# Side-chain replacements in a nanobody against a *Microbispora* cupin

The target was a cupin domain-containing protein from *Microbispora*, and the sequence used may represent one domain of it. The site spanned a helical stretch, a strand and neighbouring loops, offering a largely nonpolar surface with accessible backbone groups.

Target sequence: MTANAPTLTRTRLADIAHALATSPDEWIQRVRLSTDGRWYERLHSDDDHEIWLISWLPGQSTGFHDHGGSRGAFAVALGTLREHDVTVERDLHAGDAREFGPDYVHEVRNVSTAPAVSVHVYSPPLSTMSRYDLTDGRLTKVAEEGAEQW

Starting nanobody: QVQLQESGGGLVQAGGSLRLSCAASGQTSNVILLGWFRQAPGKEREFVALIYLAEDNTYYADSVQGRFTISRDNAETTVYLQMNSLKPEDTAVYYCAALAPVTTGPVELRFYWGQGTQVTVSS

The two are predicted to dock like this:
């Protein structure tokens, strides 16, 4: 097969994430919580994108990470999440969405006292993810994960 | 565990209004979402309205947006559904629903359901 793997635009990814996050029927009965770290489940996967549902108990976070060259978006379905990129923090409430390009590095954390839920969409589907430490404005890669680990 | 009791159902003509009540009792301190689903004959149970108790955020199904209002009485953990401009297609059994973690074993969210109250909208 020589067909090009289709990719979705950042705007389309954000639209998908927002639509799912604002439709509780799509996630409310599937969502779980985990005290051993964030709970996550893949809702959809095909050649051009994948969709993840993630829950966050207070204090749970991703750490700084990239997306292995995939574009992405996420939307908050329940509660509040804080996103920190290298230079900026922002709080996201239910219904808010973010989209980003293939080189984006960020951390997402539940800084509230109540659970949160979010929907994440990537195009192409995630293949790798590097993790980073941020010290004095500098990122240092500290690990890499493959898709088989999820 | 949480226990739920609905009231307020009945027969009403199209264009009319009803107010449903749901009293939550038992282990209510860990309830995350509280609200309403409905089930019409021969159909699957569907979402109607929910309130996220920690932040007082409300969620509505598209089919009821603008006509139904969910609210609560914090002192008694009671949730209400004000249903205005009722249509025959709103005819269903309405179930109070609570989303809460299971209190034993691994943390897992589970819906707890009331017995249901019939709402019938005649044309």
């Amino acid at each position: 097969m020589t067909a090009n793997a289709p990719t979705l635009t950042r705007t389309r990814l954000a639209d998908i994430a927002h639509a799912l996050a604002t439709s509780p029927d799509e996630w409310i009965q599937r969502v779980r919580l985990s005290t051993d770290g964030r709970w996550y489940e893949r809702l959809h996967s095909d050649d051009d994108h994948e969709i993840w549902l993630i829950s966050w108990l207070p204090g749970q976070s991703t750490g700084f990470h990239d997306h292995g060259g995939s574009r992405g978006a996420f939307a908050v379905a329940l509660g509040t999440l804080r996103e920190h990129d290298v230079t900026v923090e922002r709080d996201l409430h239910a219904g808010d969405a973010r989209e980003f390009g293939p080189d984006y590095v960020h951390e997402v954390r539940n800084v509230s006292t109540a659970p949160a839920v979010s929907v994440h969409v990537y195009s192409p589907p995630l293949s790798t993810m590097s993790r980073y430490d941020l010290t004095d404005g500098r990122l240092t890669k500290v690990a890499e994960e493959g898709a088989e680990q999820w | 565990q949480v226990q739920l009791q609905e009231s307020g159902g009945g027969l009403v003509q199209a264009g009319g209004s009803l107010r449903l009540s749901c009293a939550a009792s038992g282990q209510t301190s860990n309830v995350i979402l509280l609200g309403w689903f409905r089930q019409a004959p021969g159909k699957e149970r569907e979402f109607v309205a929910l309130i996220y108790l920690a932040e007082d955020n409300t969620y509505y199904a598209d089919s009821v947006q603008g006509r139904f209002t969910i609210s609560r009485d914090n002192a008694e953990t009671t949730v209400y559904l004000q249903m205005n401009s009722l249509k025959p297609e709103d005819t269903a059994v309405y179930y109070c629903a609570a989303l809460a973690p299971v209190t034993t074993g691994p943390v897992e969210l589970r819906f707890y359901w009331g017995q249901g109250t019939q709402v019938t909208v005649s044309s």

Residues are numbered sequentially along each chain, without an antibody numbering scheme. All structures and outcomes were computed, and no affinity measurement supports them.

In the starting design, which served as the first lead, the binder's framework residue F47 lay against target helix residues P24 and D25. CDR2 covered the target around L78 and G79, while CDR3 reached from target I28 to T35.

## I32→F

The CDR1 replacement I32→F was predicted to make the binder less potent than the current lead. Isoleucine had rested on target P115. An aromatic ring can stack well on proline, but this design had no reliable pose to show whether it did.

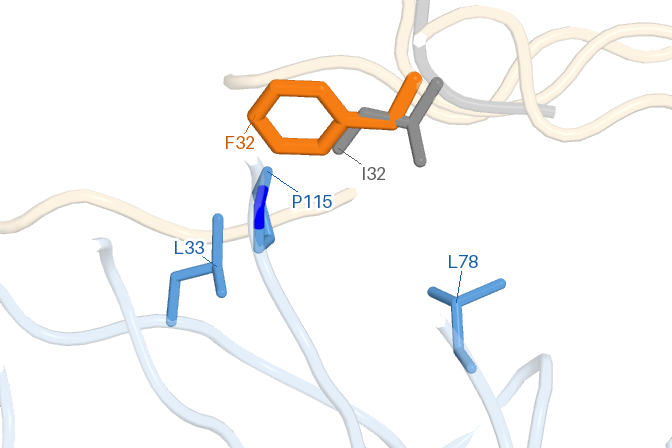
Binder I32→F near target L33, L78 and P115, with the old side chain gray, the new one orange and target residues blue. The close-ups each come from a single predicted structure, whose polar contacts are dashed; the description keeps to bonds found in a majority of the models.

## Y52→H

Carrying Y52→H in CDR2, the modelled complex appeared less stable than the current lead. Tyrosine had covered target L78 and G79 and hydrogen-bonded to the backbone of P115. The variant could not be placed with confidence, but the shorter histidine may have been unable to do both jobs.

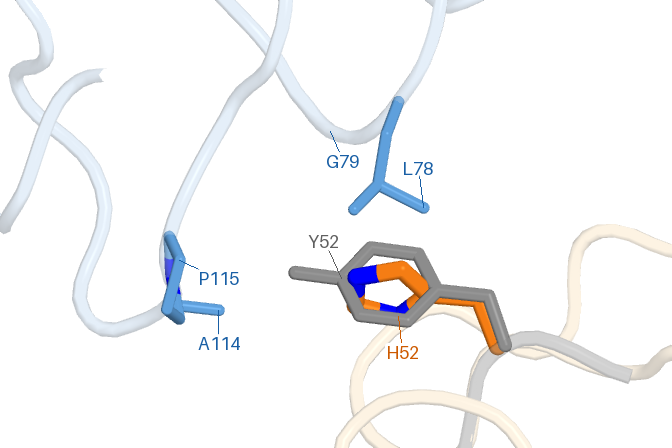
Binder Y52→H near target L78, G79, A114 and P115.

## E55→T

With E55→T in CDR2, association was computed to be disfavored relative to the current lead. Glutamate had touched target G79 and hydrogen-bonded to T80. Threonine can also form hydrogen bonds but has less reach, a possible cause that the uncertain pose left unconfirmed.

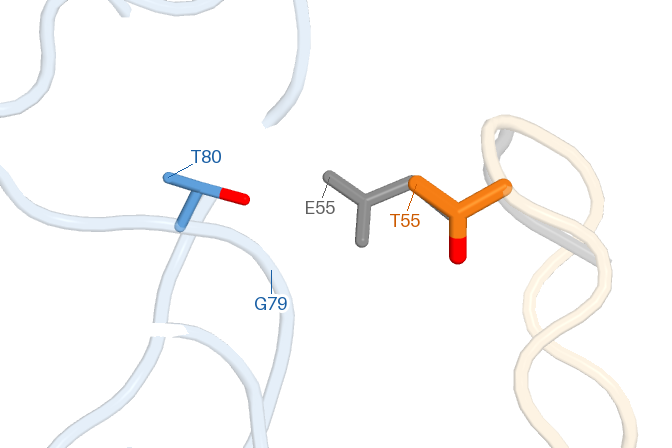
Binder E55→T near target G79 and T80.

## F111→W

The CDR3 replacement F111→W counted as a loss for predicted binding. Phenylalanine had lain against I28 and Q29 of the target helix. No dependable pose emerged for tryptophan, whose double ring may have been too bulky there.

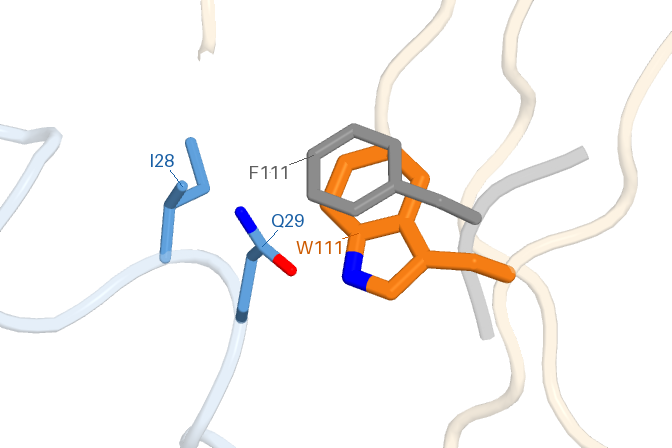
Binder F111→W near target I28 and Q29.

## L33→Y

Once L33→Y was introduced into CDR1, the binder was expected to hold the target more loosely. Its leucine had made a nonpolar contact with target I28. The longer, hydroxyl-bearing tyrosine perhaps fitted poorly, although the variant's placement was unresolved.

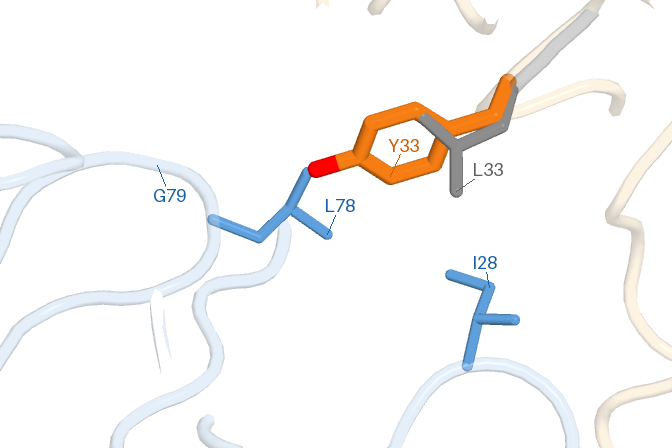
Binder L33→Y, laid onto the earlier design's pose, near target I28, L78 and G79.

## I32→R

I32→R lowered the binder's predicted potency relative to the current lead. It put a flexible, charged side chain where isoleucine had met the nonpolar ring of target P115. Without a trustworthy pose, charge could not be singled out, since the uncharged phenylalanine had also fared worse.

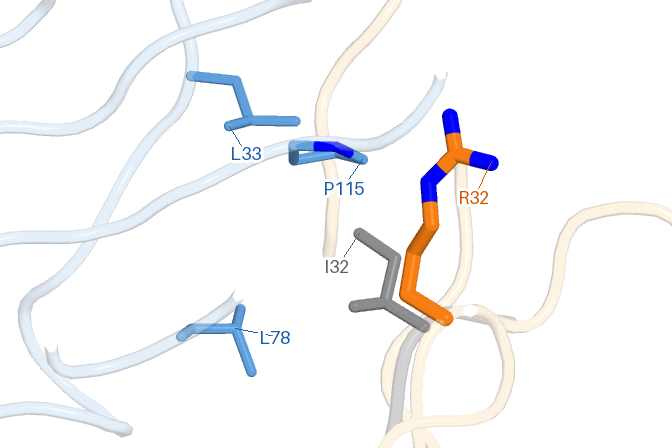
Binder I32→R, laid onto the earlier design's pose, near target L33, L78 and P115.

## A54→V

With A54→V in CDR2, the computed complex seemed less stable than the current lead. Alanine had only grazed target A114, and valine yielded no convincing pose. That light contact may have concealed a lack of room for a branched side chain.

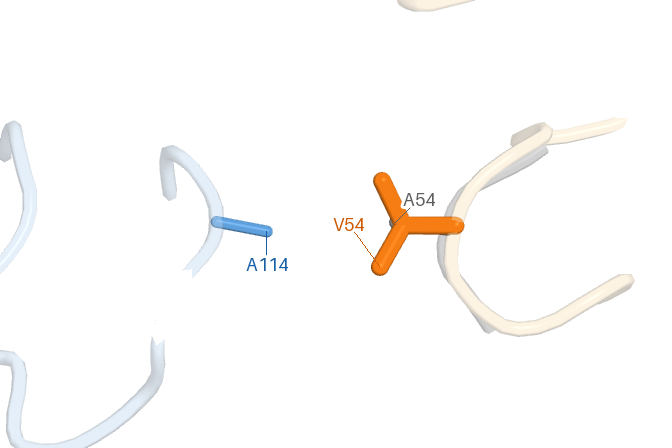
Binder A54→V near target A114.

## Y52→G

For the binder carrying Y52→G, predicted association was strongly disfavored. Glycine removed both the ring that covered target L78 and G79 and the hydroxyl available to bond with the P115 backbone. The pose became uncertain, consistent with tyrosine acting as an anchor.

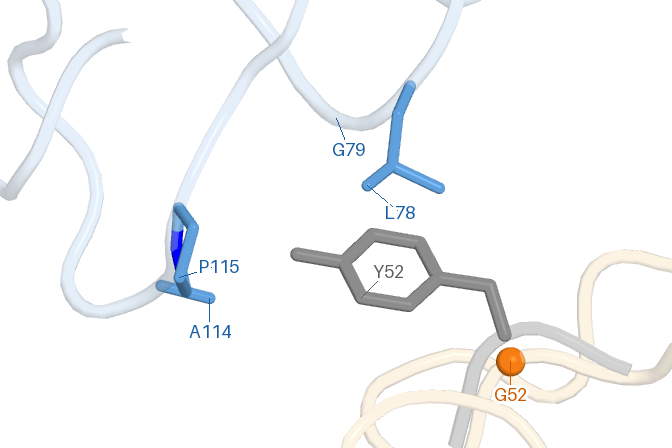
Binder Y52→G, laid onto the earlier design's pose, near target L78, G79, A114 and P115.

## F111→H

F111→H was a win for predicted binding, and this design became the current lead. Histidine touched target I28 and Q29 more lightly than phenylalanine had, and binder L33 lost its contact with I28, so the contacts did not explain the gain. Taken with the tryptophan result, it suggested that a smaller, more polar ring suited this part of the helix.

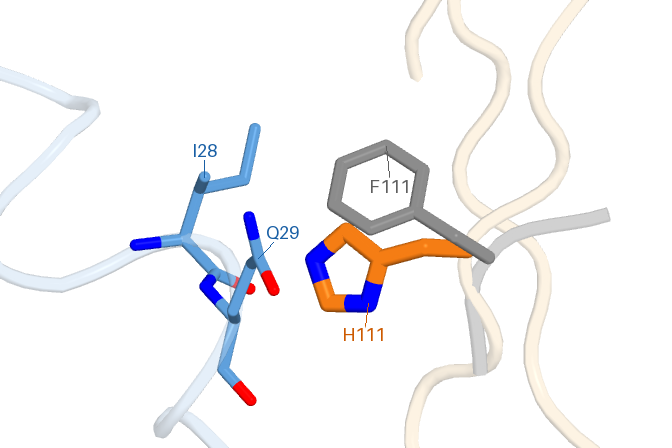
Binder F111→H near target I28 and Q29.

## L109→V

With L109→V added in CDR3, the binder was modelled to bind more loosely than the current lead. Leucine had packed against target L33, whereas valine met both R32 and L33. However, binder L99 lost its contact with target I28, so the shorter side chain may have gained a neighbour at the expense of the loop's overall fit.

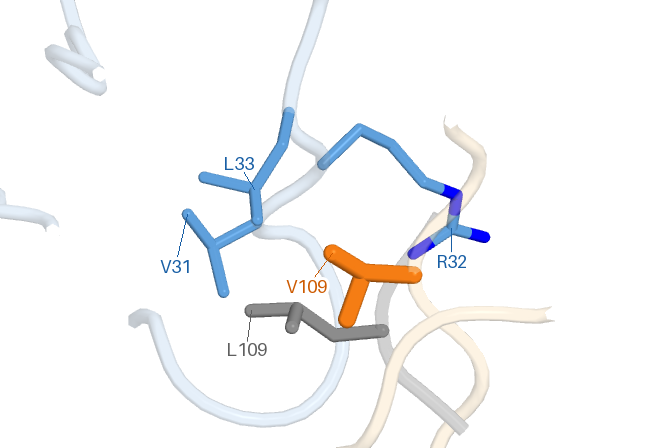
Binder L109→V near target V31, R32 and L33.

## A54→K

A54→K was predicted to render the binder far less potent than the current lead. The slight contact of alanine with target A114 gave way to an unresolved pose. Both valine and lysine had now fared worse, suggesting limited space, with lysine's charge perhaps a further burden.

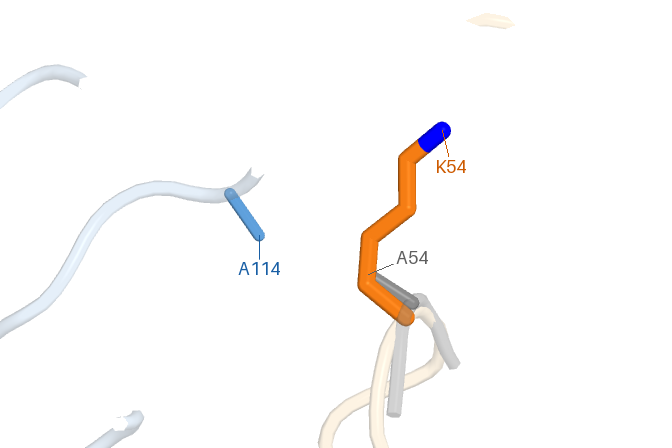
Binder A54→K near target A114.

## Y52→M

Carrying Y52→M, the modelled complex appeared much less stable than the current lead. Methionine is hydrophobic enough for target L78 and G79, but lacks tyrosine's flat ring and cannot donate a side-chain hydrogen bond to the P115 backbone. No reliable pose was found, and nonpolar bulk alone seemed insufficient.

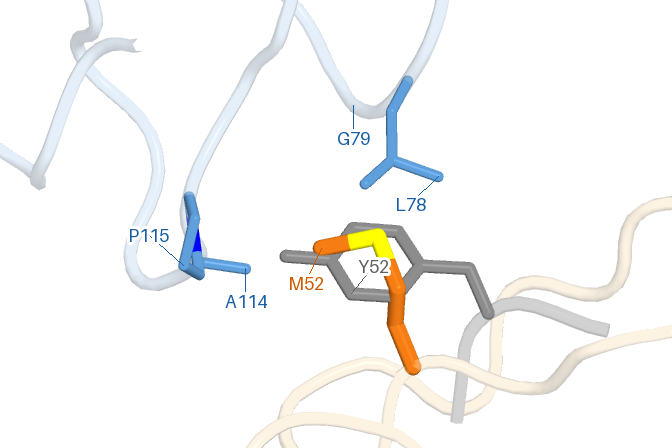
Binder Y52→M near target L78, G79, A114 and P115.

## Y59→V

With Y59→V in CDR2, computed association was heavily disfavored relative to the current lead. Tyrosine had spanned target L78 and A94, and in the starting design it had also hydrogen-bonded to the A77 backbone. Valine was probably too short to cover this surface, though its design could not be confidently placed.

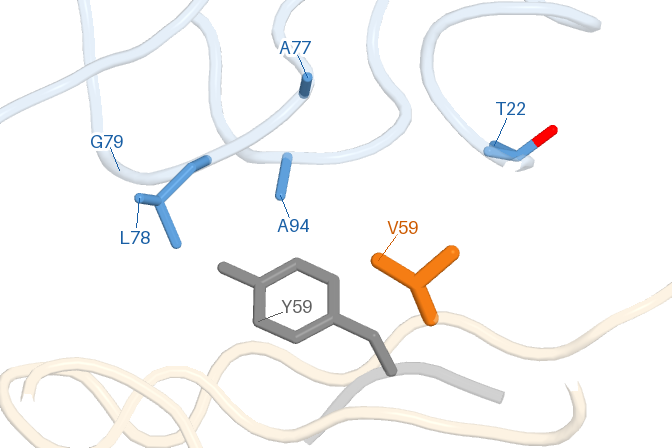
Binder Y59→V near target T22, A77, L78, G79 and A94.

## E55→H

E55→H proved a setback for predicted binding. Glutamate had lain against target G79 in the current lead, whereas histidine only brushed A114. New packing of binder Y52 on target P115 and binder L109 on target R32 did not compensate. As with threonine, losing glutamate's reach or charge may have mattered.

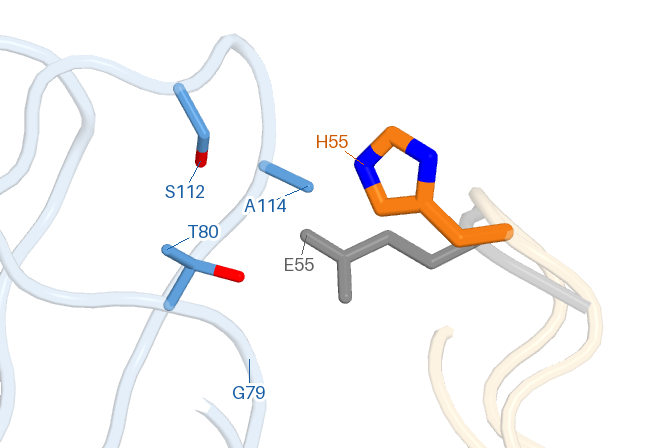
Binder E55→H near target G79, T80, S112 and A114.

## P101→V

Once P101→V was introduced into CDR3, the binder was expected to bind more tightly, and this design became the current lead, retaining H111. Proline had scarcely reached target L33, but valine packed against it, and binder V107 gained a contact with target S34. A nonpolar partner for the leucine, together with a less constrained backbone, plausibly let the loop settle closer.

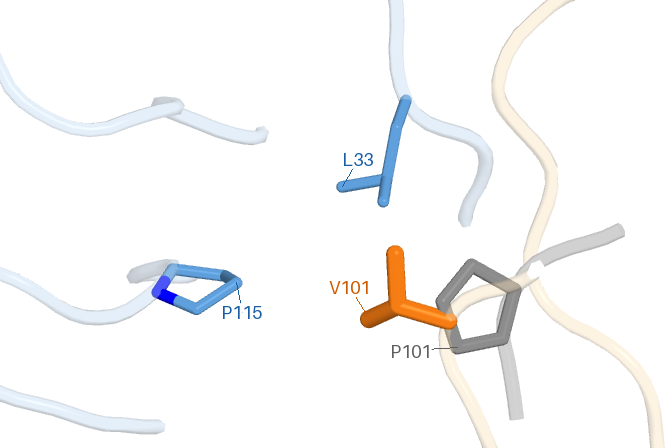
Binder P101→V near target L33 and P115.

## Y52→P

Y52→P sharply reduced predicted potency relative to the current lead. Proline kept the contact with target L78 but lost G79 and the hydrogen bond to the P115 backbone. Binder L50 gained packing on target I28, while binder E55 lost its bond to target T80 and binder V107 its contact with target S34. The disturbance thus seemed to spread beyond the missing tyrosine.

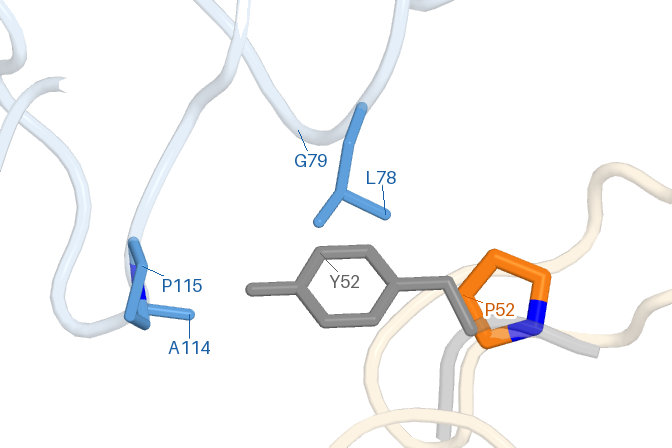
Binder Y52→P near target L78, G79, A114 and P115.

## I32→F alongside H111 and V101

Carrying I32→F on this background, the modelled complex appeared far more stable than the current lead, and the replacement was kept. Isoleucine had by now no consistent target contact, whereas phenylalanine packed against target A114 and P115. Binder Y52 gained packing on target S112 and a hydrogen bond to the A114 backbone. Binder F37 reached target I28, although binder E55 lost its packing on target G79.

The same replacement had been unfavorable in the starting design. The CDR3 changes may have shifted the binder enough to accommodate the ring, but no variant showed whether one or both were needed.

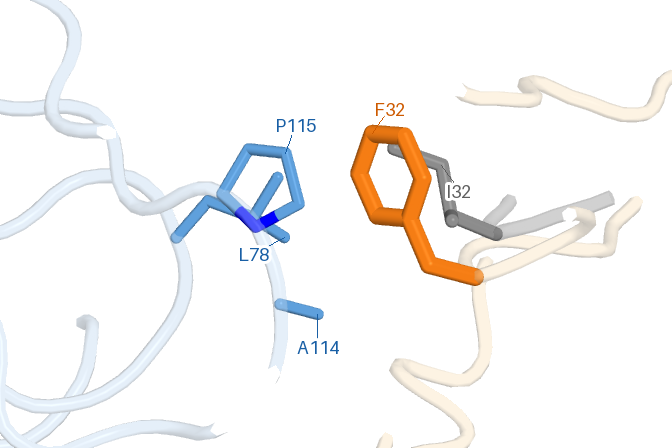
Binder I32→F near target L78, A114 and P115.

## The resulting design

The best design overall carried I32→F/P101→V/F111→H. It was predicted to bind far better than the start, with a confidently modelled interface.

Final nanobody: QVQLQESGGGLVQAGGSLRLSCAASGQTSNVFLLGWFRQAPGKEREFVALIYLAEDNTYYADSVQGRFTISRDNAETTVYLQMNSLKPEDTAVYYCAALAVVTTGPVELRHYWGQGTQVTVSS

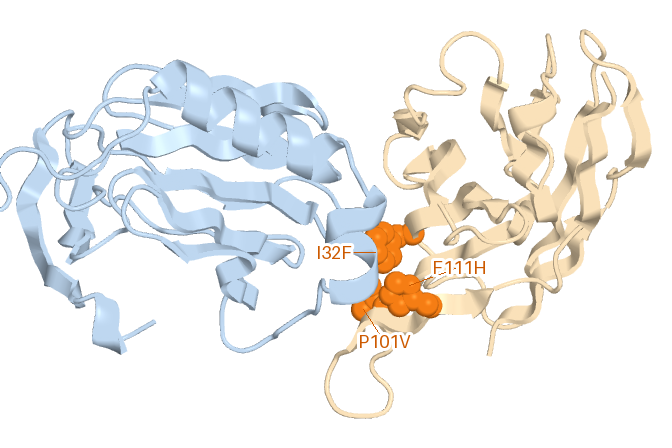
The whole final complex, with the target pale blue, the binder pale orange and side chains that differ from the start as orange spheres.

## What the predictions favored at this site

Around target L78, G79 and the S112 to P115 loop, the predictions favored aromatic side chains. Binder Y52 combined packing with hydrogen bonds to the A114 and P115 backbone, and all its tested replacements were unfavorable. Binder Y59 covered target L78 and A94, and F32 covered A114 and P115, though F32 helped only after the CDR3 changes. Glutamate was preferred at binder position 55, where it finally bonded to target T80 and S112.

Target L33 favored aliphatic partners, supplied by binder V101, V107 and L109. On the helix, a small polar ring was preferred at binder position 111, where histidine ultimately packed on target I28 and Q29 and bonded to the I28 backbone. Binder F37, F47, L50 and L99 completed the helix contact but were never varied.

The predictions argued against enlarging binder A54, shortening Y59 or L109, and introducing tyrosine at binder position 33, arginine at 32 or tryptophan at 111. Most of these were tested on only one background, and the reversal of I32→F showed that such preferences could depend on the rest of the interface.